The surface covered by this binder was a stretch of beta strands, with neighboring loops and a short helix, on the LtfC/p132/Gp6 beta-sandwich domain-containing protein. The structures and effects I describe were computed by a prediction model, and real binding may differ.

Here is the target: MIGDYGTVFTDMVVRRGQDFTHVFTLTAGQSFVGGTTADFEIYARDRETLLGFWPAASVTTTSVSVQVLAALLDAIPDGAFYTLYVQEPGYPRVAWFEGPVWRKGRA

And here is the starting design, an 82-residue minibinder: SRELERALRALFRQSRRNGRKRVRQVRRETAGASKAEQREAIRAQIELVKRAHRNMQSLILEASGEDPEASLLEFSDEDFLQ

Predicted starting complex, target first:
Amino acid sequence: MIGDYGTVFTDMVVRRGQDFTHVFTLTAGQSFVGGTTADFEIYARDRETLLGFWPAASVTTTSVSVQVLAALLDAIPDGAFYTLYVQEPGYPRVAWFEGPVWRKGRA
Amino acid sequence: SRELERALRALFRQSRRNGRKRVRQVRRETAGASKAEQREAIRAQIELVKRAHRNMQSLILEASGEDPEASLLEFSDEDFLQ
Repeated sequence: MIGDYGTVFTDMVVRRGQDFTHVFTLTAGQSFVGGTTADFEIYARDRETLLGFWPAASVTTTSVSVQVLAALLDAIPDGAFYTLYVQEPGYPRVAWFEGPVWRKGRA
Repeated sequence: SRELERALRALFRQSRRNGRKRVRQVRRETAGASKAEQREAIRAQIELVKRAHRNMQSLILEASGEDPEASLLEFSDEDFLQ
């Protein structure tokens, strides 16, 4: 079960014109039940207003991959908030990773 | 401007693709529910997708100096039922 350590809090960095592509990986020895789904969501600074959601590009037994195109990320304000949700069949949806979105580089 | 138009069209295409995936997922997850419950779950999901799209569209418009409440590209429910 991936909930052994609770939600991981870590920053997401965005740069003007750069896609966000990331692979979130389970700790060695853990695996997802078949049929697991994942959704990547970005909220405004208030952490309440949903700005967008991206179903995982892929979910393997040990990983979740996410892709968000620069065309949309470039409009996301500095200080937004992301959450990666995961749901194994028969279990509640949980926040696996979350944190602030920081714009670095060009404004 | 051409840059604004490209961003709004990119947003529309991505919202549609992601929304269709999410609606298909909800349909699968509710296959064992009553038909009324499934229809409501799908309708609620479509509304969520429409709201997220409007929120992001407003941000793009505002960043470009346009009226953030302008509605340039909108979805119908049918856009997500394919």

The binder's first helix ran from the target's L72 across W54 and P55 to T37, while its second lay along the target's L50, L51 and A75. Both reached the target's F53. Each variant was made from the best design so far, the current lead, and compared with it.

We began with L11K, N18D, Q25V and V49L. On the target, L72 had supported the binder's L11, the F53 backbone had hydrogen-bonded to its N18, T37 had bonded to its Q25, and F53 had touched its V49. Bearing these edits, the binder was predicted to bind far less strongly. No reliable pose emerged. Putting a charge against a leucine may have hurt, but no edit could be singled out.

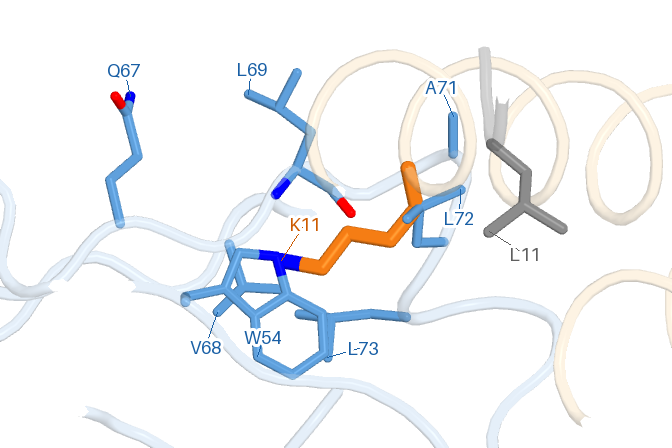
L11K is overlaid on the earlier pose near target W54, L69 and L72, with the old side chain gray, the new one orange and target residues blue. The close-ups each come from a single predicted structure, whose polar contacts are dashed; only those that persist from model to model count as bonds in the text.

N18W replaced an asparagine that bonded to the target's F53 backbone and rested against W54 and P55. Predicted binding went down. The binder's placement became uncertain, perhaps because tryptophan could not reproduce the small amide's hydrogen bond.

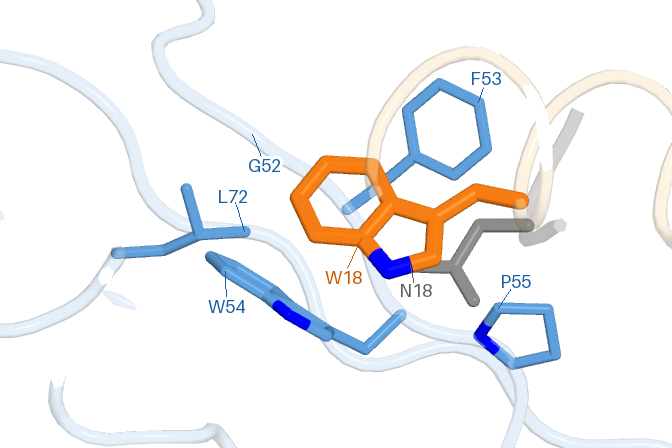
N18W is shown with target F53, W54 and P55.

Q14V, N18I, M56Y and I60Y came together. The glutamine and asparagine had bonded to the target's W54 and F53, the methionine had nestled among its L51, L72, A75 and I76, and the isoleucine had touched its A75. Against the current lead, this variant was predicted to lose heavily on binding. It could not be placed reliably, plausibly because it removed hydrogen bonds while adding bulky rings.

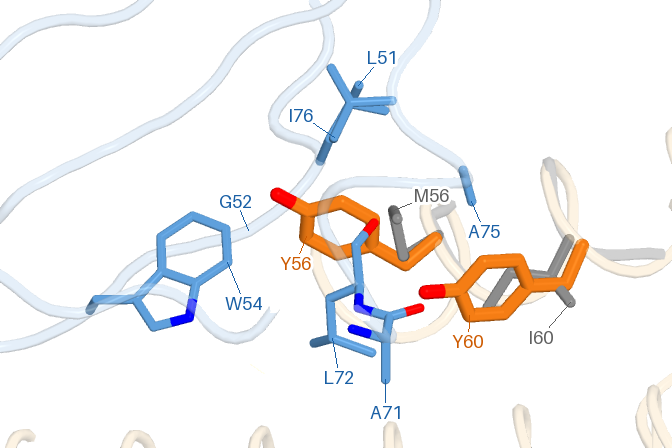
M56Y and I60Y are overlaid on the earlier pose near target L51, L72, A75 and I76.

Next were A10E, E29F, V49N and A52E. The binder's A10 had grazed target A71, and its E29 target T37 and Q87, while its V49 and A52 had leaned on target F53 and L50. When binding was modelled, the result was a large loss, with no clear pose. Polar groups facing those two hydrophobic residues were a possible cause.

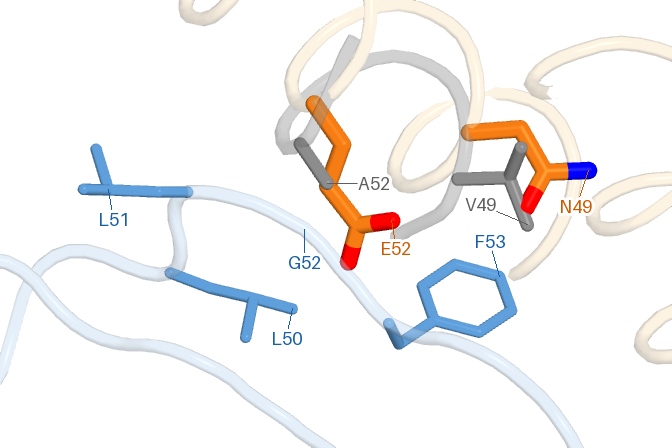
A52E and V49N appear beside target L50 and F53.

M56N changed just the methionine lying among the target's L51, L72, A75 and I76. It was predicted to strongly disfavor complex formation. The model settled on no arrangement, and asparagine was probably too short and polar for this greasy patch.

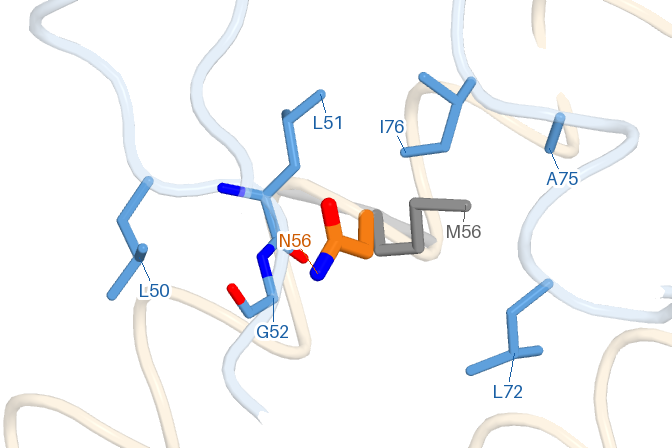
M56N is overlaid on the earlier pose among target L51, L72, A75 and I76.

V49I added one carbon to the valine against the target's F53. With this edit, the binder was expected to bind more strongly, and it became the current lead. Isoleucine kept the same partner and may have fitted its ring more snugly, although the binder's L48 eased away from target L50.

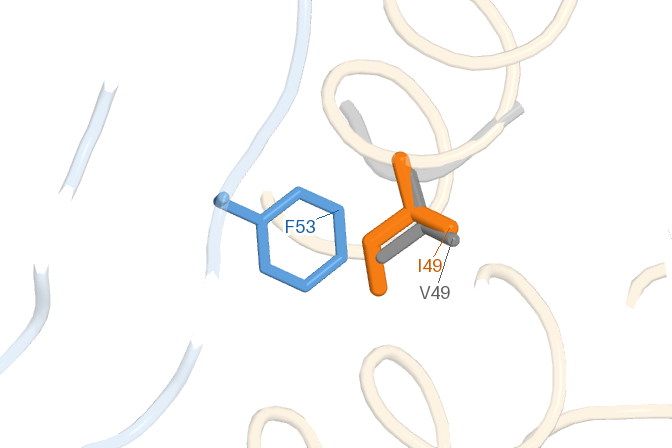
V49I is shown against target F53.

L48F enlarged that leucine, which now only brushed the target's L50. Computed binding went down. Yet the ring lay against both L50 and F53 of the target, so the contacts did not explain the loss.

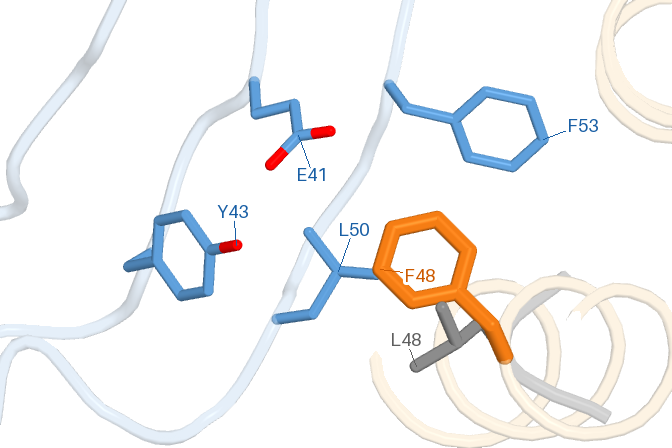
L48F appears with target E41, Y43, L50 and F53.

Then came Q14M, G19Y, K21F and L48V. The glutamine had touched target W54 and L72, and the lysine target P55, while the glycine and leucine had skimmed target F53 and L50. In the prediction, this variant roughly tied with the current lead, which stayed. The binder's M14 and F21 kept those partners, and its Y19 found no stable one. Its A10 settled onto target L72 but its Q25 left target T37, so gains and losses may have cancelled.

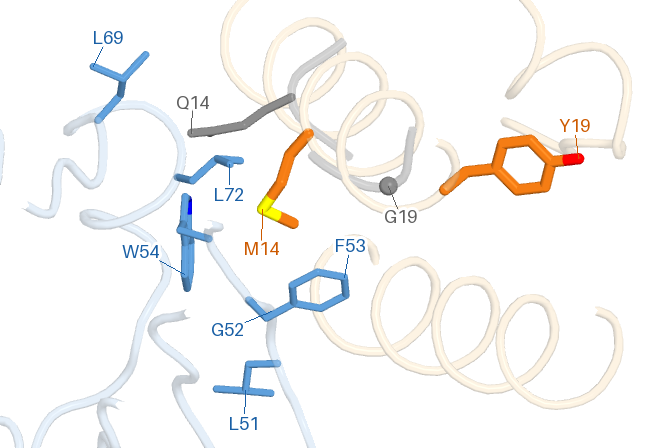
Q14M and G19Y are shown near target F53, W54 and L72.

L59W replaced a leucine resting on the target's L51. The modelled result for binding was a large loss relative to the current lead. No dependable pose remained, suggesting too little room for tryptophan.

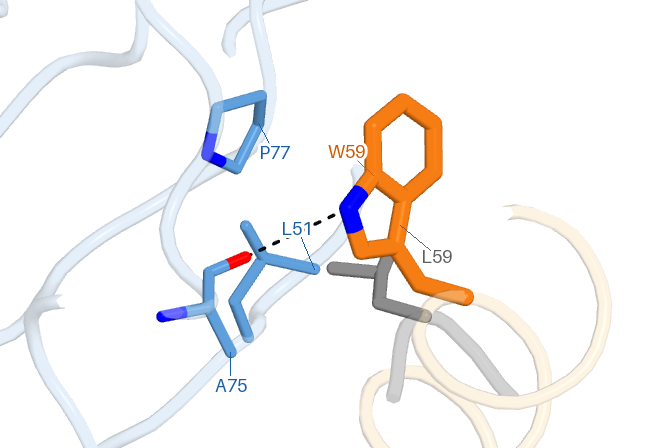
L59W appears beside target L51, A75 and P77.

I60K changed an isoleucine that only just reached the target's A75. It was expected to disfavor complex formation severely, and the binder had no clear placement. So light a contact hardly explained that, though a charge may have been unwelcome beside the hydrophobic patch.

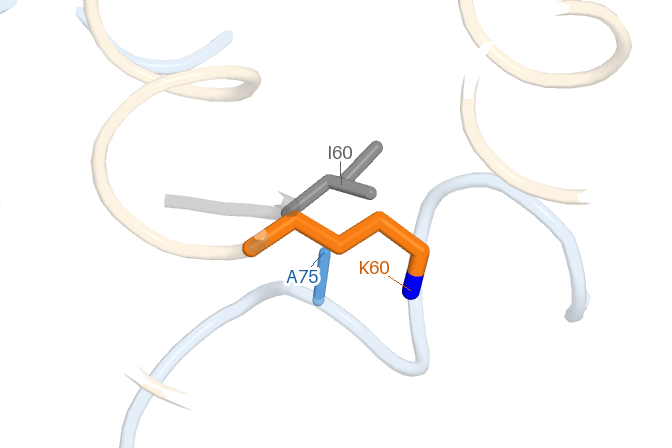
I60K is shown with target A75.

L59F tried a smaller ring in place of the leucine on the target's L51. Bearing it, the binder was predicted to bind far less strongly, again without a reliable pose. With both rings faring badly, this spot seemed to prefer leucine's size and shape.

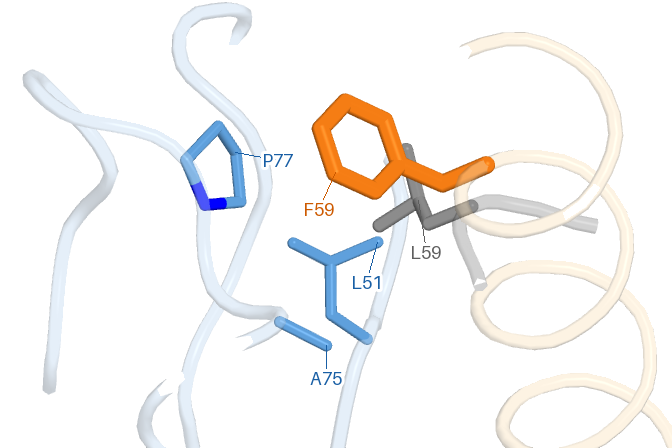
L59F appears near target L51, A75 and P77.

A10L lengthened an alanine that had grazed the target's A71 and L72. Predicted binding went up sharply, and this became the current lead, with V49I retained. The leucine reached target L69 and L72, probably burying more hydrophobic surface. Farther along, the binder's Q25 and E29 engaged target Q87, and its L48 returned to target L50.

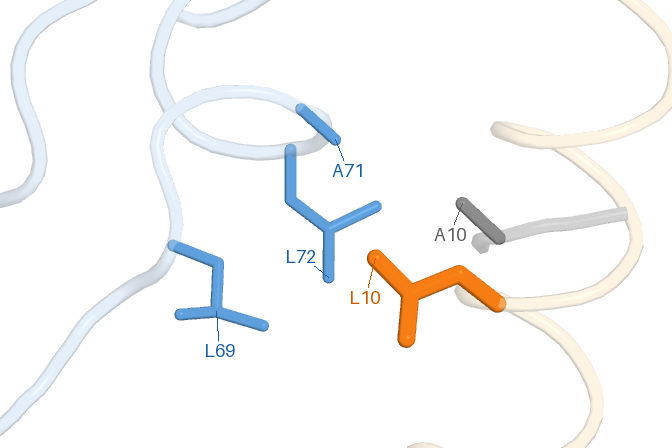
A10L is shown with target L69, A71 and L72.

L10K, Q14Y, G19L and R22L followed. On the target, the leucine had covered L69 and L72, the glutamine had bonded to W54, the glycine had skimmed F53, and the arginine had touched F53 and formed a salt bridge with E41. Against the current lead, the variant lost badly on computed binding and had no trustworthy pose. Giving up the new leucine and the salt bridge could both have contributed.

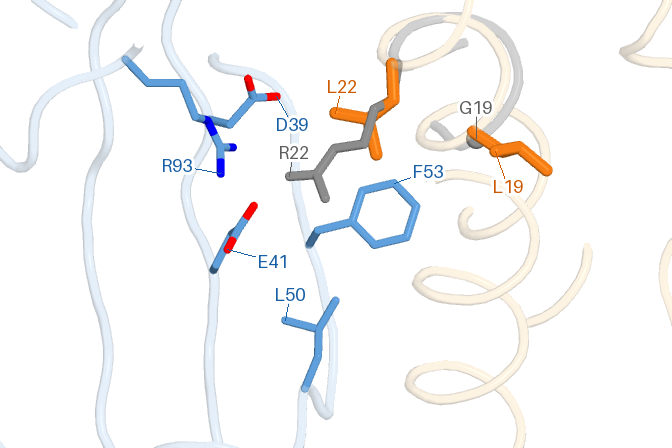
R22L and G19L are overlaid on the earlier pose near target D39, E41, F53 and R93.

L48F came up again, this time with the leucine seated on the target's L50. Binding was modelled, and the result was a large loss. The ring touched target E41, L50 and F53, while the binder's E29 slipped off target Q87. Those changes offered no clear explanation.

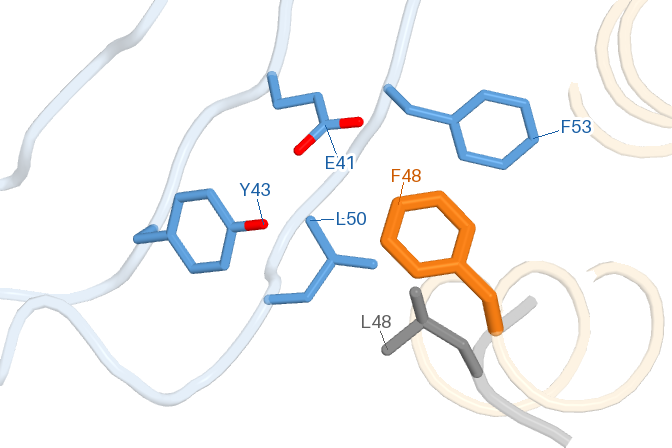
L48F is shown among target E41, Y43, L50 and F53.

L48H put histidine in place of the same leucine on target L50. It was predicted to strongly disfavor the complex. Histidine kept that contact, but the binder's Q14 and Q25 lost their hydrogen bonds to target W54 and Q87. Other contacts formed, so the interface may have shifted unfavorably.

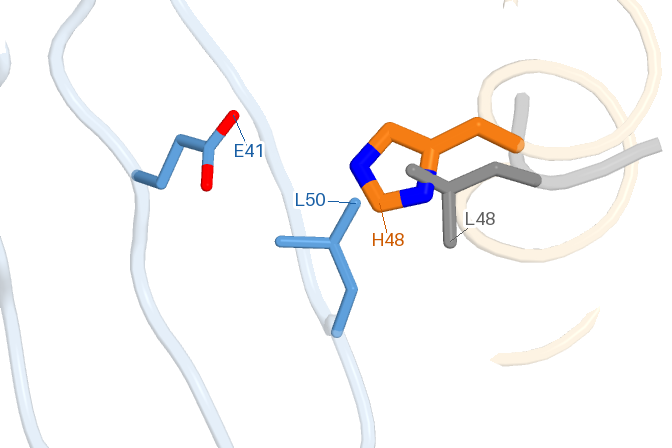
L48H appears beside target E41 and L50.

Another variant combined A7L, S15N, K21Q and A63Q. The binder's A7 had brushed target A71 and L72, its S15 had brushed target F53, its K21 had rested on target P55, and its A63 had lacked a steady partner. Carrying these edits, the binder was predicted to bind more strongly and became the current lead. Its L7 and N15 firmed up those light contacts, its Q21 stayed on target P55, and its Q63 hydrogen-bonded to the target's A75 backbone. Wider coverage plausibly helped, though the credit belonged to the group.

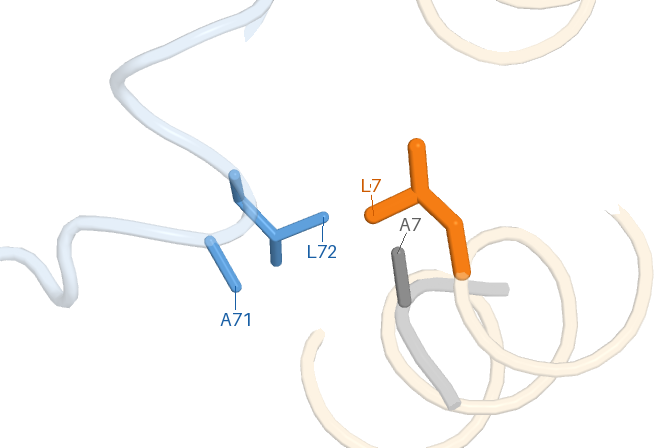
A7L is shown with target A71 and L72.

N18W was then tried on this background, where the asparagine bonded to the target's F53 backbone and touched F53 and P55. Expected binding fell. Tryptophan spread over target F53, W54 and P55, but the hydrogen bond vanished and the binder's N15 lost its hold on target F53. The extra surface apparently did not repay those losses.

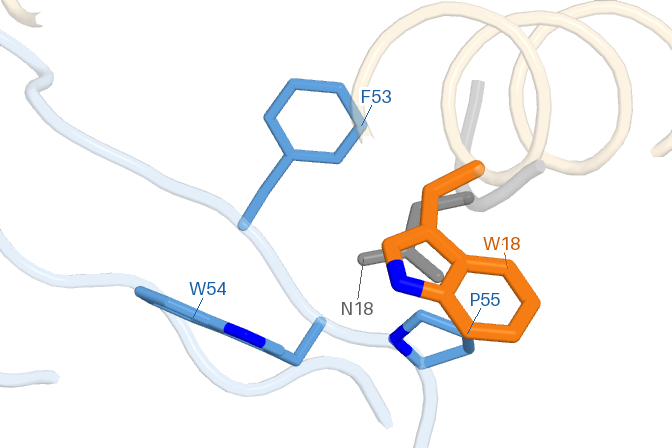
N18W appears against target F53, W54 and P55.

E29Q, L48F, Q63E and L73V were made together. The glutamate had grazed target Q87, the binder's L48 had sat on target L50, the glutamine had bonded to target A75, and the binder's loop residue L73 had made no lasting contact. On predicted binding, the variant about tied with the current lead and was not kept. The ring again met target E41, L50 and F53, and the bond to target A75 disappeared. A salt bridge from the binder's R22 to target D39 may have compensated.

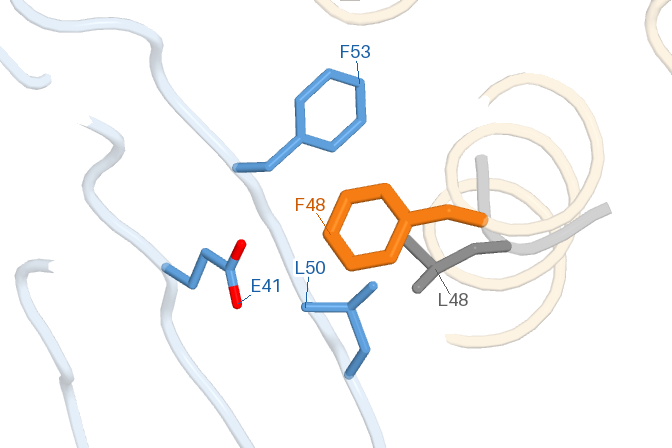
L48F is shown beside target E41, L50 and F53.

The best design overall therefore carried V49I, A10L, A7L, S15N, K21Q and A63Q. It was predicted to bind far better than the start, with a confidently modelled interface.

Here is its sequence: SRELERLLRLLFRQNRRNGRQRVRQVRRETAGASKAEQREAIRAQIELIKRAHRNMQSLILEQSGEDPEASLLEFSDEDFLQ

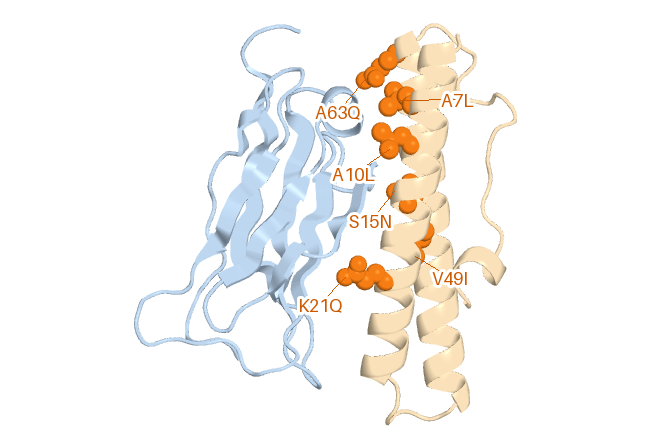
The whole final complex is shown with the target pale blue, the binder pale orange and side chains that differ from the start as orange spheres.

So what did this target want? The predictions favored nonaromatic, hydrophobic side chains on its greasy patches: binder leucines at 7, 10 and 11 around target L72, isoleucine at 49 on target F53, leucine at 48 on target L50, and methionine at 56 with leucine at 59 over target L51. The favored design also had amides at 18, 55 and 63 bonding to the target's backbone, glutamine at 25 bonding to target T37, and arginine at 22 paired with target E41.

The predictions argued against asparagine at binder position 56, lysine at 60, tryptophan at 18 and aromatic rings at 59. Rings at 48 lost when introduced alone and only tied in company, so touching more of this target did not by itself improve predicted binding.